# A nanobody against a DUF3168 domain-containing protein

The target was a DUF3168 domain-containing protein from Lactobacillaceae.

Target sequence: MKTPDQELFDFFYKASLDLGYSTYDHLEMDDIPYPFVVVSDTQIVQDPNKTAIAANVSVTIDVWGNQKQRQTVSKMLNSLLQAARKLDTTTSYQWAIRNQASSPRIIGDTSTGSFLFHGILDVEMKLI

Starting nanobody, numbered sequentially along the chain: EVQLVESGGGLVQAGGSLRLSCVASGIGANVDNMAWYRQPPGNERDWVATIYDTGITYADSVKGRFTVSRDNAKNTLYLQMNSLEPEDTATYYCWDNDKKIWGQGTLVTVSS

Co-folded model of the target and the binder:
Amino acid sequence: MKTPDQELFDFFYKASLDLGYSTYDHLEMDDIPYPFVVVSDTQIVQDPNKTAIAANVSVTIDVWGNQKQRQTVSKMLNSLLQAARKLDTTTSYQWAIRNQASSPRIIGDTSTGSFLFHGILDVEMKLI
Amino acid sequence: EVQLVESGGGLVQAGGSLRLSCVASGIGANVDNMAWYRQPPGNERDWVATIYDTGITYADSVKGRFTVSRDNAKNTLYLQMNSLEPEDTATYYCWDNDKKIWGQGTLVTVSS
């Protein structure tokens, strides 16, 4: 049985792949071609008074595009958000999205020496 | 070790069609999680399409004109290009998302 954070990570990783996106869990090299998705696993601390199930789990999903791809990044973020909104169960757990805590944004980034669009989707899911 | 080899490029008149192939060879070769990119002369590499299982996404500039398909028995990825325009002139590359390798590229020239 996987932990809630692992099942949530696996859900978003597979959802991104099923949407037809290049999807990674980390970047090992600098020249991965755009656009792509990185799924990062962020965990809210488990409630010590319950079994090993966290009350809320957060995941950050990053979408990267080059300067020509702002609209593509926006579409990818929205599709991933809709996948989160449709999630009600994973293998071992039931979920409800916390919409007020889940939002996409796009920012510019020059850290790699070229202008990039960095889409950020923070998703918070409540275990039920 | 896996290698990707593209083929099918050539000279074609505007409005014409071409079909590109990308063959994956070597131990563990597959075409499950792939993409097509193109590099116009003097420009950076542009995304064309990505495929994983049955999920396919296209760049807006090629949607409706280009179709990705594959033959798993032959470890071959295809790009069918219809209604070609001079702006489609580029070297076309396949990319394996899992193995993080490029093919060698195949040149497509669309004349007006």
């Amino acid at each position: 049985m996987k932990t809630p954070d692992q099942e949530l990570f696996d859900f978003f990783y597979k959802a991104s792949l099923d949407l037809g996106y290049s999807t990674y869990d980390h970047l090992e090299m600098d020249d991965i071609p755009y656009p792509f998705v990185v799924v990062s696993d962020t965990q809210i601390v488990q409630d010590p008074n319950k079994t090993a199930i966290a009350a809320n789990v957060s995941v950050t999903i990053d979408v990267w595009g080059n300067q020509k791809q702002r609209q593509t990044v926006s579409k990818m973020l929205n599709s991933l958000l809709q996948a989160a909104r449709k999630l009600d169960t994973t293998t071992s757990y039931q979920w409800a999205i916390r919409n007020q805590a889940s939002s996409p944004r796009i920012i510019g980034d020059t850290s790699t020496g070229s202008f990039l669009f960095h889409g950020i989707l923070d998703v918070e899911m409540k275990l039920i | 070790e896996v290698q990707l080899v593209e083929s099918g490029g050539g000279l074609v008149q505007a409005g014409g069609s071409l079909r590109l192939s990308c063959v994956a060879s070597g131990i563990g070769a597959n075409v499950d999680n792939m993409a097509w990119y193109r590099q116009p002369p003097g420009n950076e590499r542009d995304w064309v399409a990505t495929i994983y299982d049955t999920g396919i996404t296209y760049a807006d500039s090629v949607k409706g004109r280009f179709t990705v398909s594959r033959d798993n028995a032959k470890n071959t990825l295809y790009l069918q290009m219809n209604s070609l325009e001079p702006e489609d002139t580029a070297t076309y590359y396949c990319w394996d998302n899992d193995k993080k390798i490029w093919g060698q590229g195949t040149l497509v020239t669309v004349s007006s």

All structures and outcomes described here were computed, and none came from an experiment.

## The CDR loops and their target contacts

The first variant combined D32N in CDR1 with I56F in CDR2. Binder D32 had no lasting contact with the target, and binder I56 only grazed target G20. The pair was predicted to stabilize the complex and became the parent sequence. N32 also stayed clear, while F56 brushed target L19 and G20, too little to explain the gain.

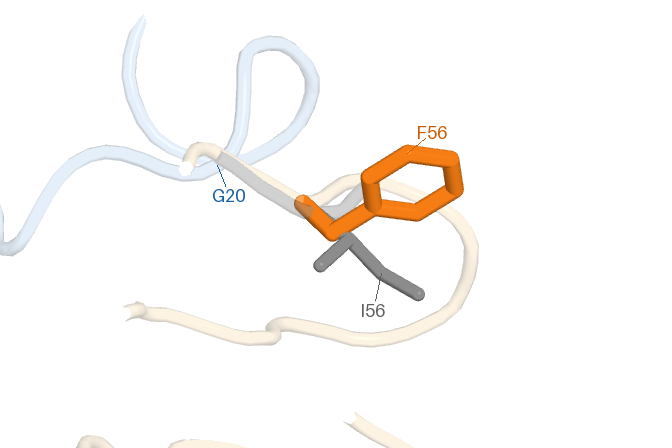
I56F near target G20, with the old side chain in gray, the new one in orange and the target in blue. Here and below, any dashes link polar atoms that lie close in one sampled model; the description keeps to bonds found in a majority of the models.

N97Q and K100I altered CDR3, where N97 hydrogen-bonded to target S22 and Y24, and K100 lay against target Y24, M29 and I32. The prediction was strongly deleterious, and the binder could not be placed reliably. Glutamine's extra carbon may have displaced the amide from its partners, or branched isoleucine may have fitted poorly where flexible lysine had lain.

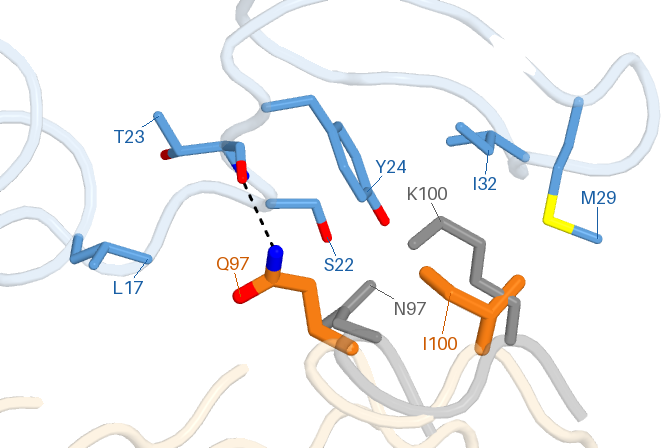
N97Q and K100I with target S22, Y24, M29 and I32.

G28D changed a CDR1 glycine that made no persistent contact, while F56I reversed the earlier mutation beside target L19 and G20. This variant was predicted to be neutral and was not kept. D28 found no partner and I56 made the same faint contacts, although binder T50 now touched target Y21. Phenylalanine therefore seemed dispensable at 56.

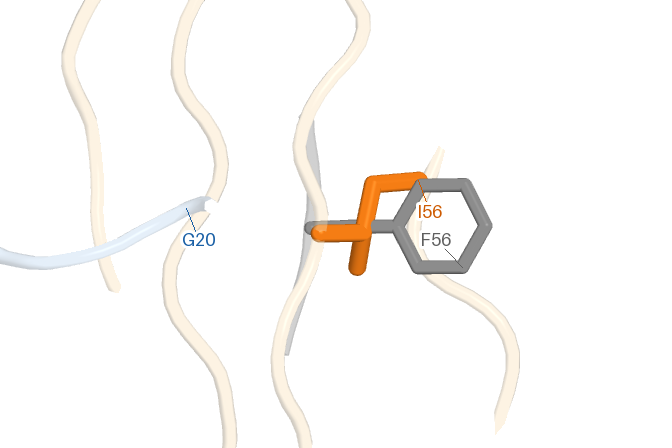
F56I beside target G20.

Next came T50H and T57G in CDR2. T50 rested on target G20, and T57 hydrogen-bonded to the backbone of target L19 while leaning against target Y21. Together they were predicted to destabilize the complex severely, leaving no dependable binding geometry. Glycine removed both the hydroxyl and the methyl of threonine, and histidine may have been too large against the target loop.

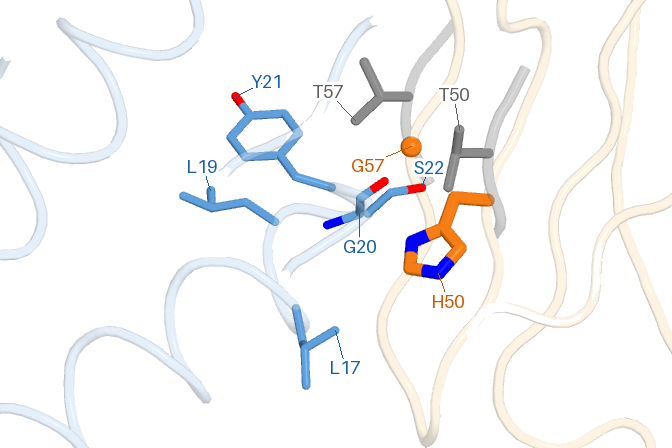
T50H and T57G with target L19, G20 and Y21.

F56S and T57V replaced the light contact with target L19 and G20 and the neighboring hydrogen-bonding threonine. Again the predicted effect was highly deleterious, with the binder's position uncertain. Valine has nearly the shape of threonine but no hydroxyl, which suggested that the hydrogen bond mattered, though serine could have contributed.

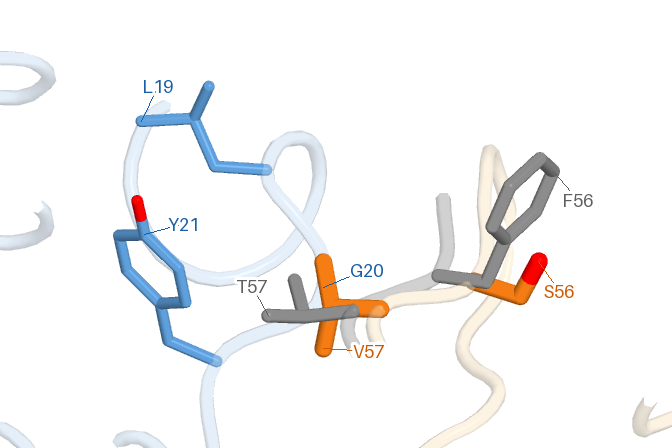
T57V and F56S overlaid on the parent's pose, with target L19, G20 and Y21.

Y52W enlarged the binder ring lying on target L17, and T57A shortened the threonine bonded to the target backbone. A large destabilization was predicted, and no convincing arrangement emerged. Alanine could not supply a side-chain hydrogen bond, and tryptophan may have crowded the surface.

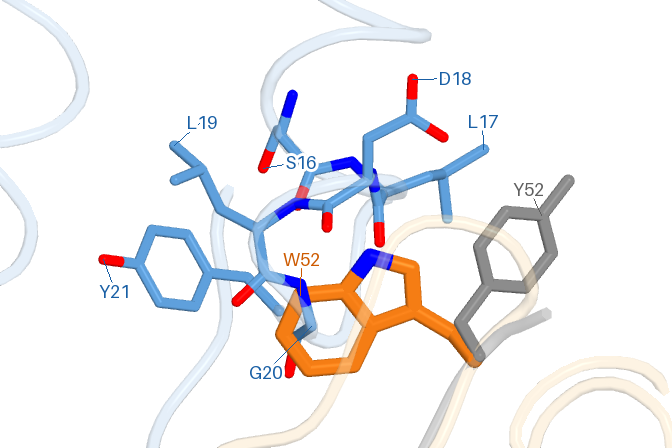
Y52W overlaid on the parent's pose, with target residues S16 to Y21.

G55R and W95Y spanned two loops: G55 in CDR2 skimmed target D18 and G20, while W95 in CDR3 covered target I32 and P33. The combination was predicted to be strongly deleterious and could not be positioned with confidence. Arginine might have paired with target D18, but any such benefit was evidently insufficient. Tyrosine also offered less nonpolar surface than tryptophan.

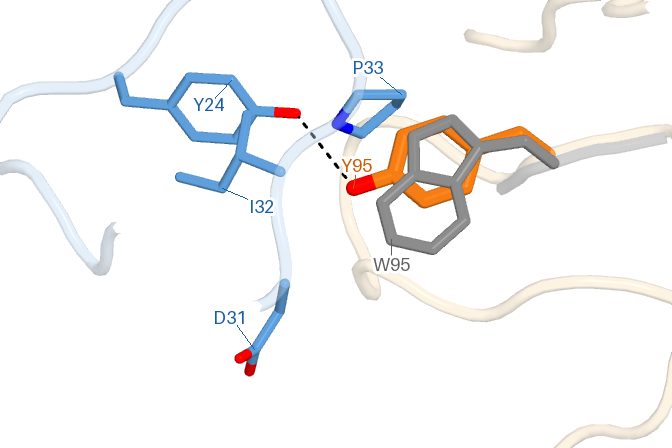
W95Y with target Y24, D31, I32 and P33.

F56T and N97R changed the peripheral contact with target L19 and G20 and the asparagine bonded to target S22 and Y24. They were predicted to destabilize the complex greatly, with no trustworthy placement. As with glutamine, a longer side chain at 97 may have overshot its partners, although neither substitution was tested alone.

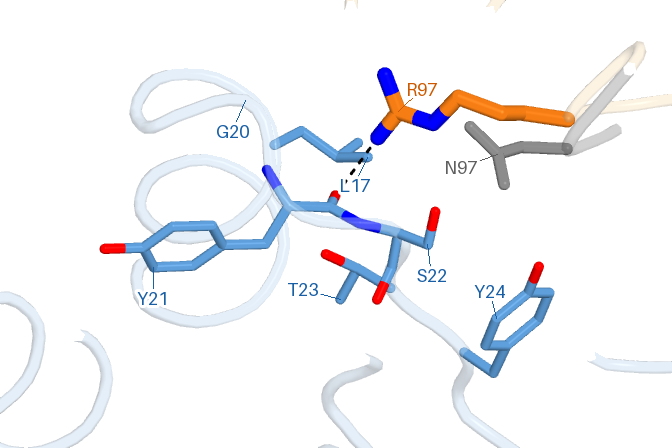
N97R with target G20, Y21, S22 and Y24.

## CDR2 and the target surface from L17 to Y21

Y52I and G55Y exchanged the tyrosine on target L17 and the glycine near target D18 and G20. This pair was predicted to be beneficial and became the parent sequence. I52 contacted target L17, G20 and Y21, and Y55 lay against target D18. Elsewhere in the binder, T57 gained a hydrogen bond to the backbone of target G20, T50 lost contact with that glycine, and D53 no longer sat near the like-charged target D18. A compact hydrophobic side chain may have let the loop settle better, but the credit could not be divided.

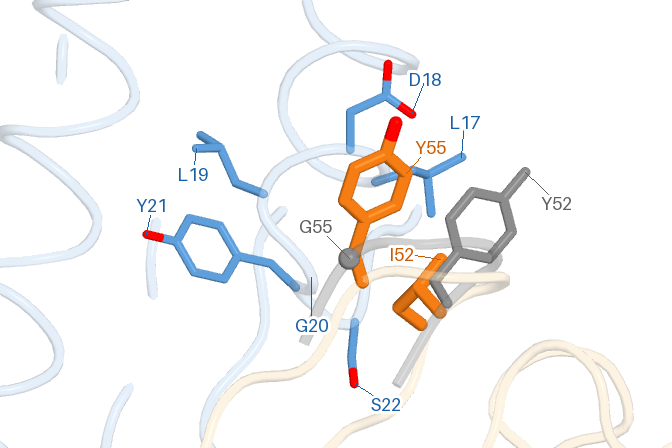
Y52I and G55Y with target L17, D18, G20 and Y21.

I52N and Y55Q put amides in place of the isoleucine on target L17, G20 and Y21 and the tyrosine on target D18. The result was a sharp predicted destabilization, without a well-defined binding mode. Asparagine was probably a poor match for this largely nonpolar patch, since burying an amide without hydrogen-bond partners is costly.

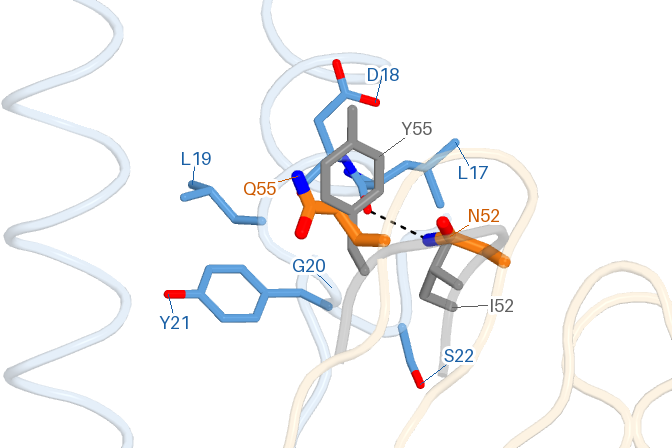
I52N and Y55Q with target L17, D18, G20 and Y21.

Y55A, made alone, removed the binder ring that lay against target D18. It was predicted to stabilize the complex and was carried forward. A55 made only glancing contacts with target L17 through G20. The ring was thus unnecessary, and a small side chain may have sat more easily against the end of the target helix.

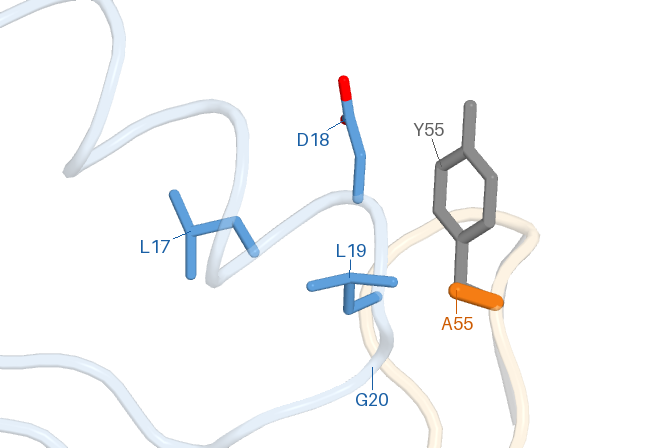
Y55A with target L17, D18, L19 and G20.

## CDR3 near target Y24 to P33, alongside CDR2

F56I was paired with K100L. By now binder F56 had no lasting target contact, while K100 still lay across target Y24, M29 and I32. The variant was predicted to be beneficial and became the parent sequence. I56 stayed clear of the target, and L100 kept lysine's contacts and added target E28, while binder W95 lost its contact with target I32. Leucine plausibly suited these mostly hydrophobic neighbors better than a charged side chain, although no variant isolated it.

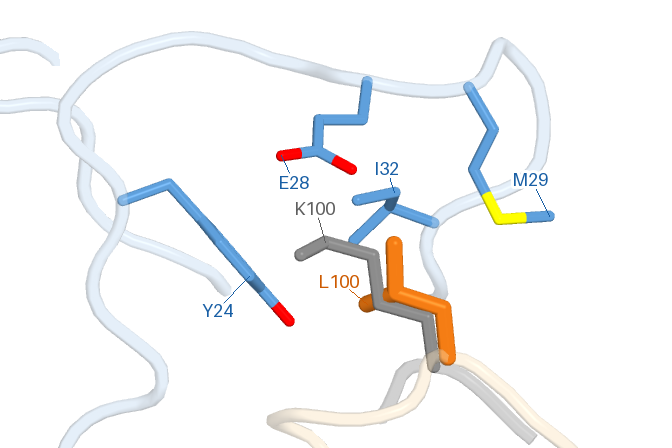
K100L with target Y24, E28, M29 and I32.

T57V and L100W altered the threonine now bonded to the backbone of target G20 and the leucine among target Y24, E28, M29 and I32. A strongly deleterious effect was predicted, and the binder's placement became unreliable. The missing hydroxyl could again have been responsible, as could an indole too large for leucine's space.

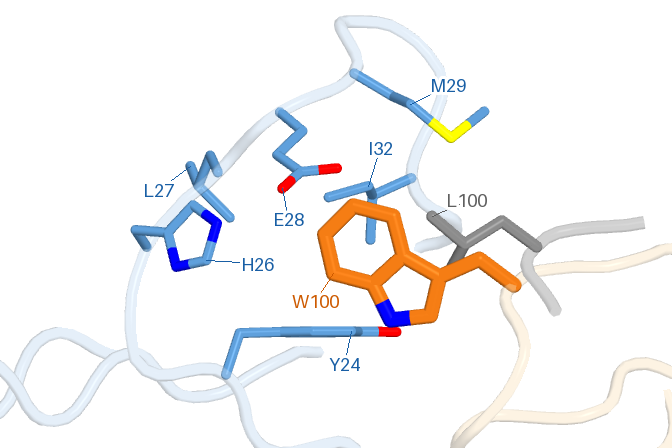
L100W with target Y24, E28, M29 and I32.

I52Y restored tyrosine where isoleucine met target L17, G20 and Y21, and L100P replaced the leucine on the target patch around M29. These mutations were predicted to destabilize the complex greatly, though it could still be modelled. Y52 touched only target L17, and P100 only target M29. Binder W95 and N97 gained contact with target I32 and S22, respectively, which apparently did not compensate for thinner packing at both mutated sites.

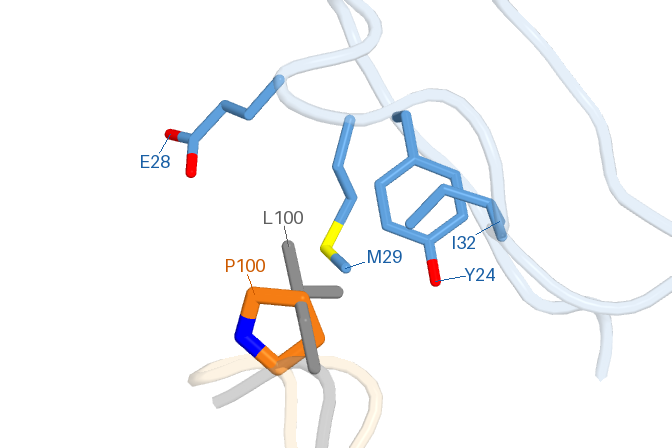
L100P with target Y24, E28, M29 and I32.

I52L accompanied L100P in another change to the same two hydrophobic contacts, around target L17 and M29. This too was predicted to be highly deleterious, now without a reliable arrangement. Proline, which constrains the backbone and has little reach, was the shared suspect, so the variant could not show whether leucine was tolerated at 52.

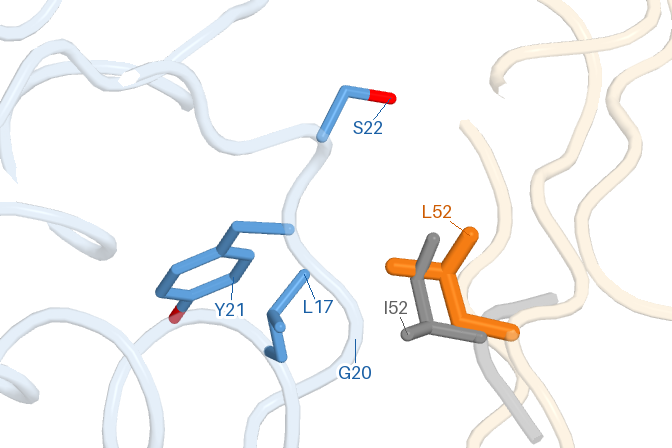
I52L with target L17, G20, Y21 and S22.

W95D and N97T changed the tryptophan on target P33 and the asparagine that bonded to target S22 and, through its backbone, to target Y24. The complex was predicted to be far less stable, and its geometry was uncertain. Aspartate put a charge where a broad ring had met proline, and threonine may have been too short to reach target S22.

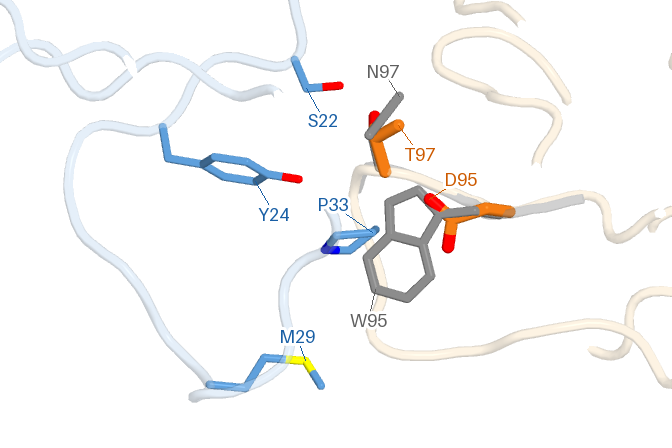
N97T and W95D overlaid on the parent's pose, with target S22, Y24, M29 and P33.

## The whole interface

The best design carried D32N, Y52I, G55A and K100L, with position 56 back at isoleucine. It was predicted to form a much more stable complex than the starting nanobody, with a confidently modelled interface.

Final sequence: EVQLVESGGGLVQAGGSLRLSCVASGIGANVNNMAWYRQPPGNERDWVATIIDTAITYADSVKGRFTVSRDNAKNTLYLQMNSLEPEDTATYYCWDNDKLIWGQGTLVTVSS

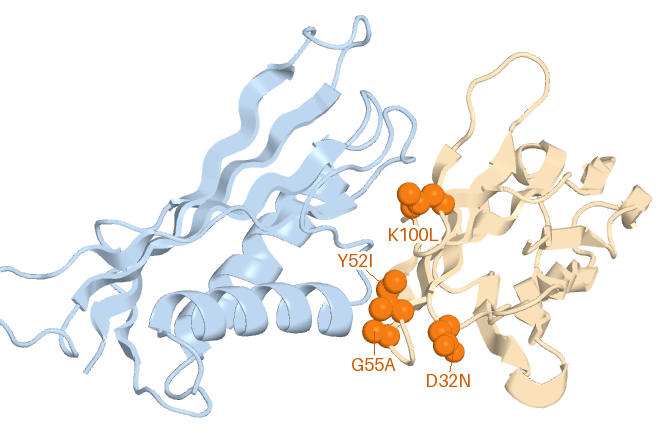
The final complex, with the target in pale blue, the binder in pale orange and side chains that differ from the start as orange spheres.

The predictions favored medium-sized hydrophobic side chains at two binder positions: isoleucine at 52 against target L17, G20 and Y21, and leucine at 100 against target Y24, E28, M29 and I32. They also favored keeping T57 for its hydrogen bond to the target backbone, N97 for target S22 and Y24, and W95 over target P33. Alanine was preferred to tyrosine at 55, while 56 accepted isoleucine or phenylalanine.

The framework supplied the rest of the modelled interface. Binder Y37 hydrogen-bonded to the backbone of target P33 and Y34, binder W47 and W102 covered target P35 and P33, and binder D46 and D60 formed salt bridges with target K68 and K75. Binder K63 remained near the like-charged target K75. None of these positions was varied.

The predictions argued against losing the hydroxyl at 57, replacing N97, shrinking W95, putting a polar amide at 52, or placing proline or tryptophan at 100. Each warning came from paired mutations, so it applies more firmly to the combinations tried than to any single residue.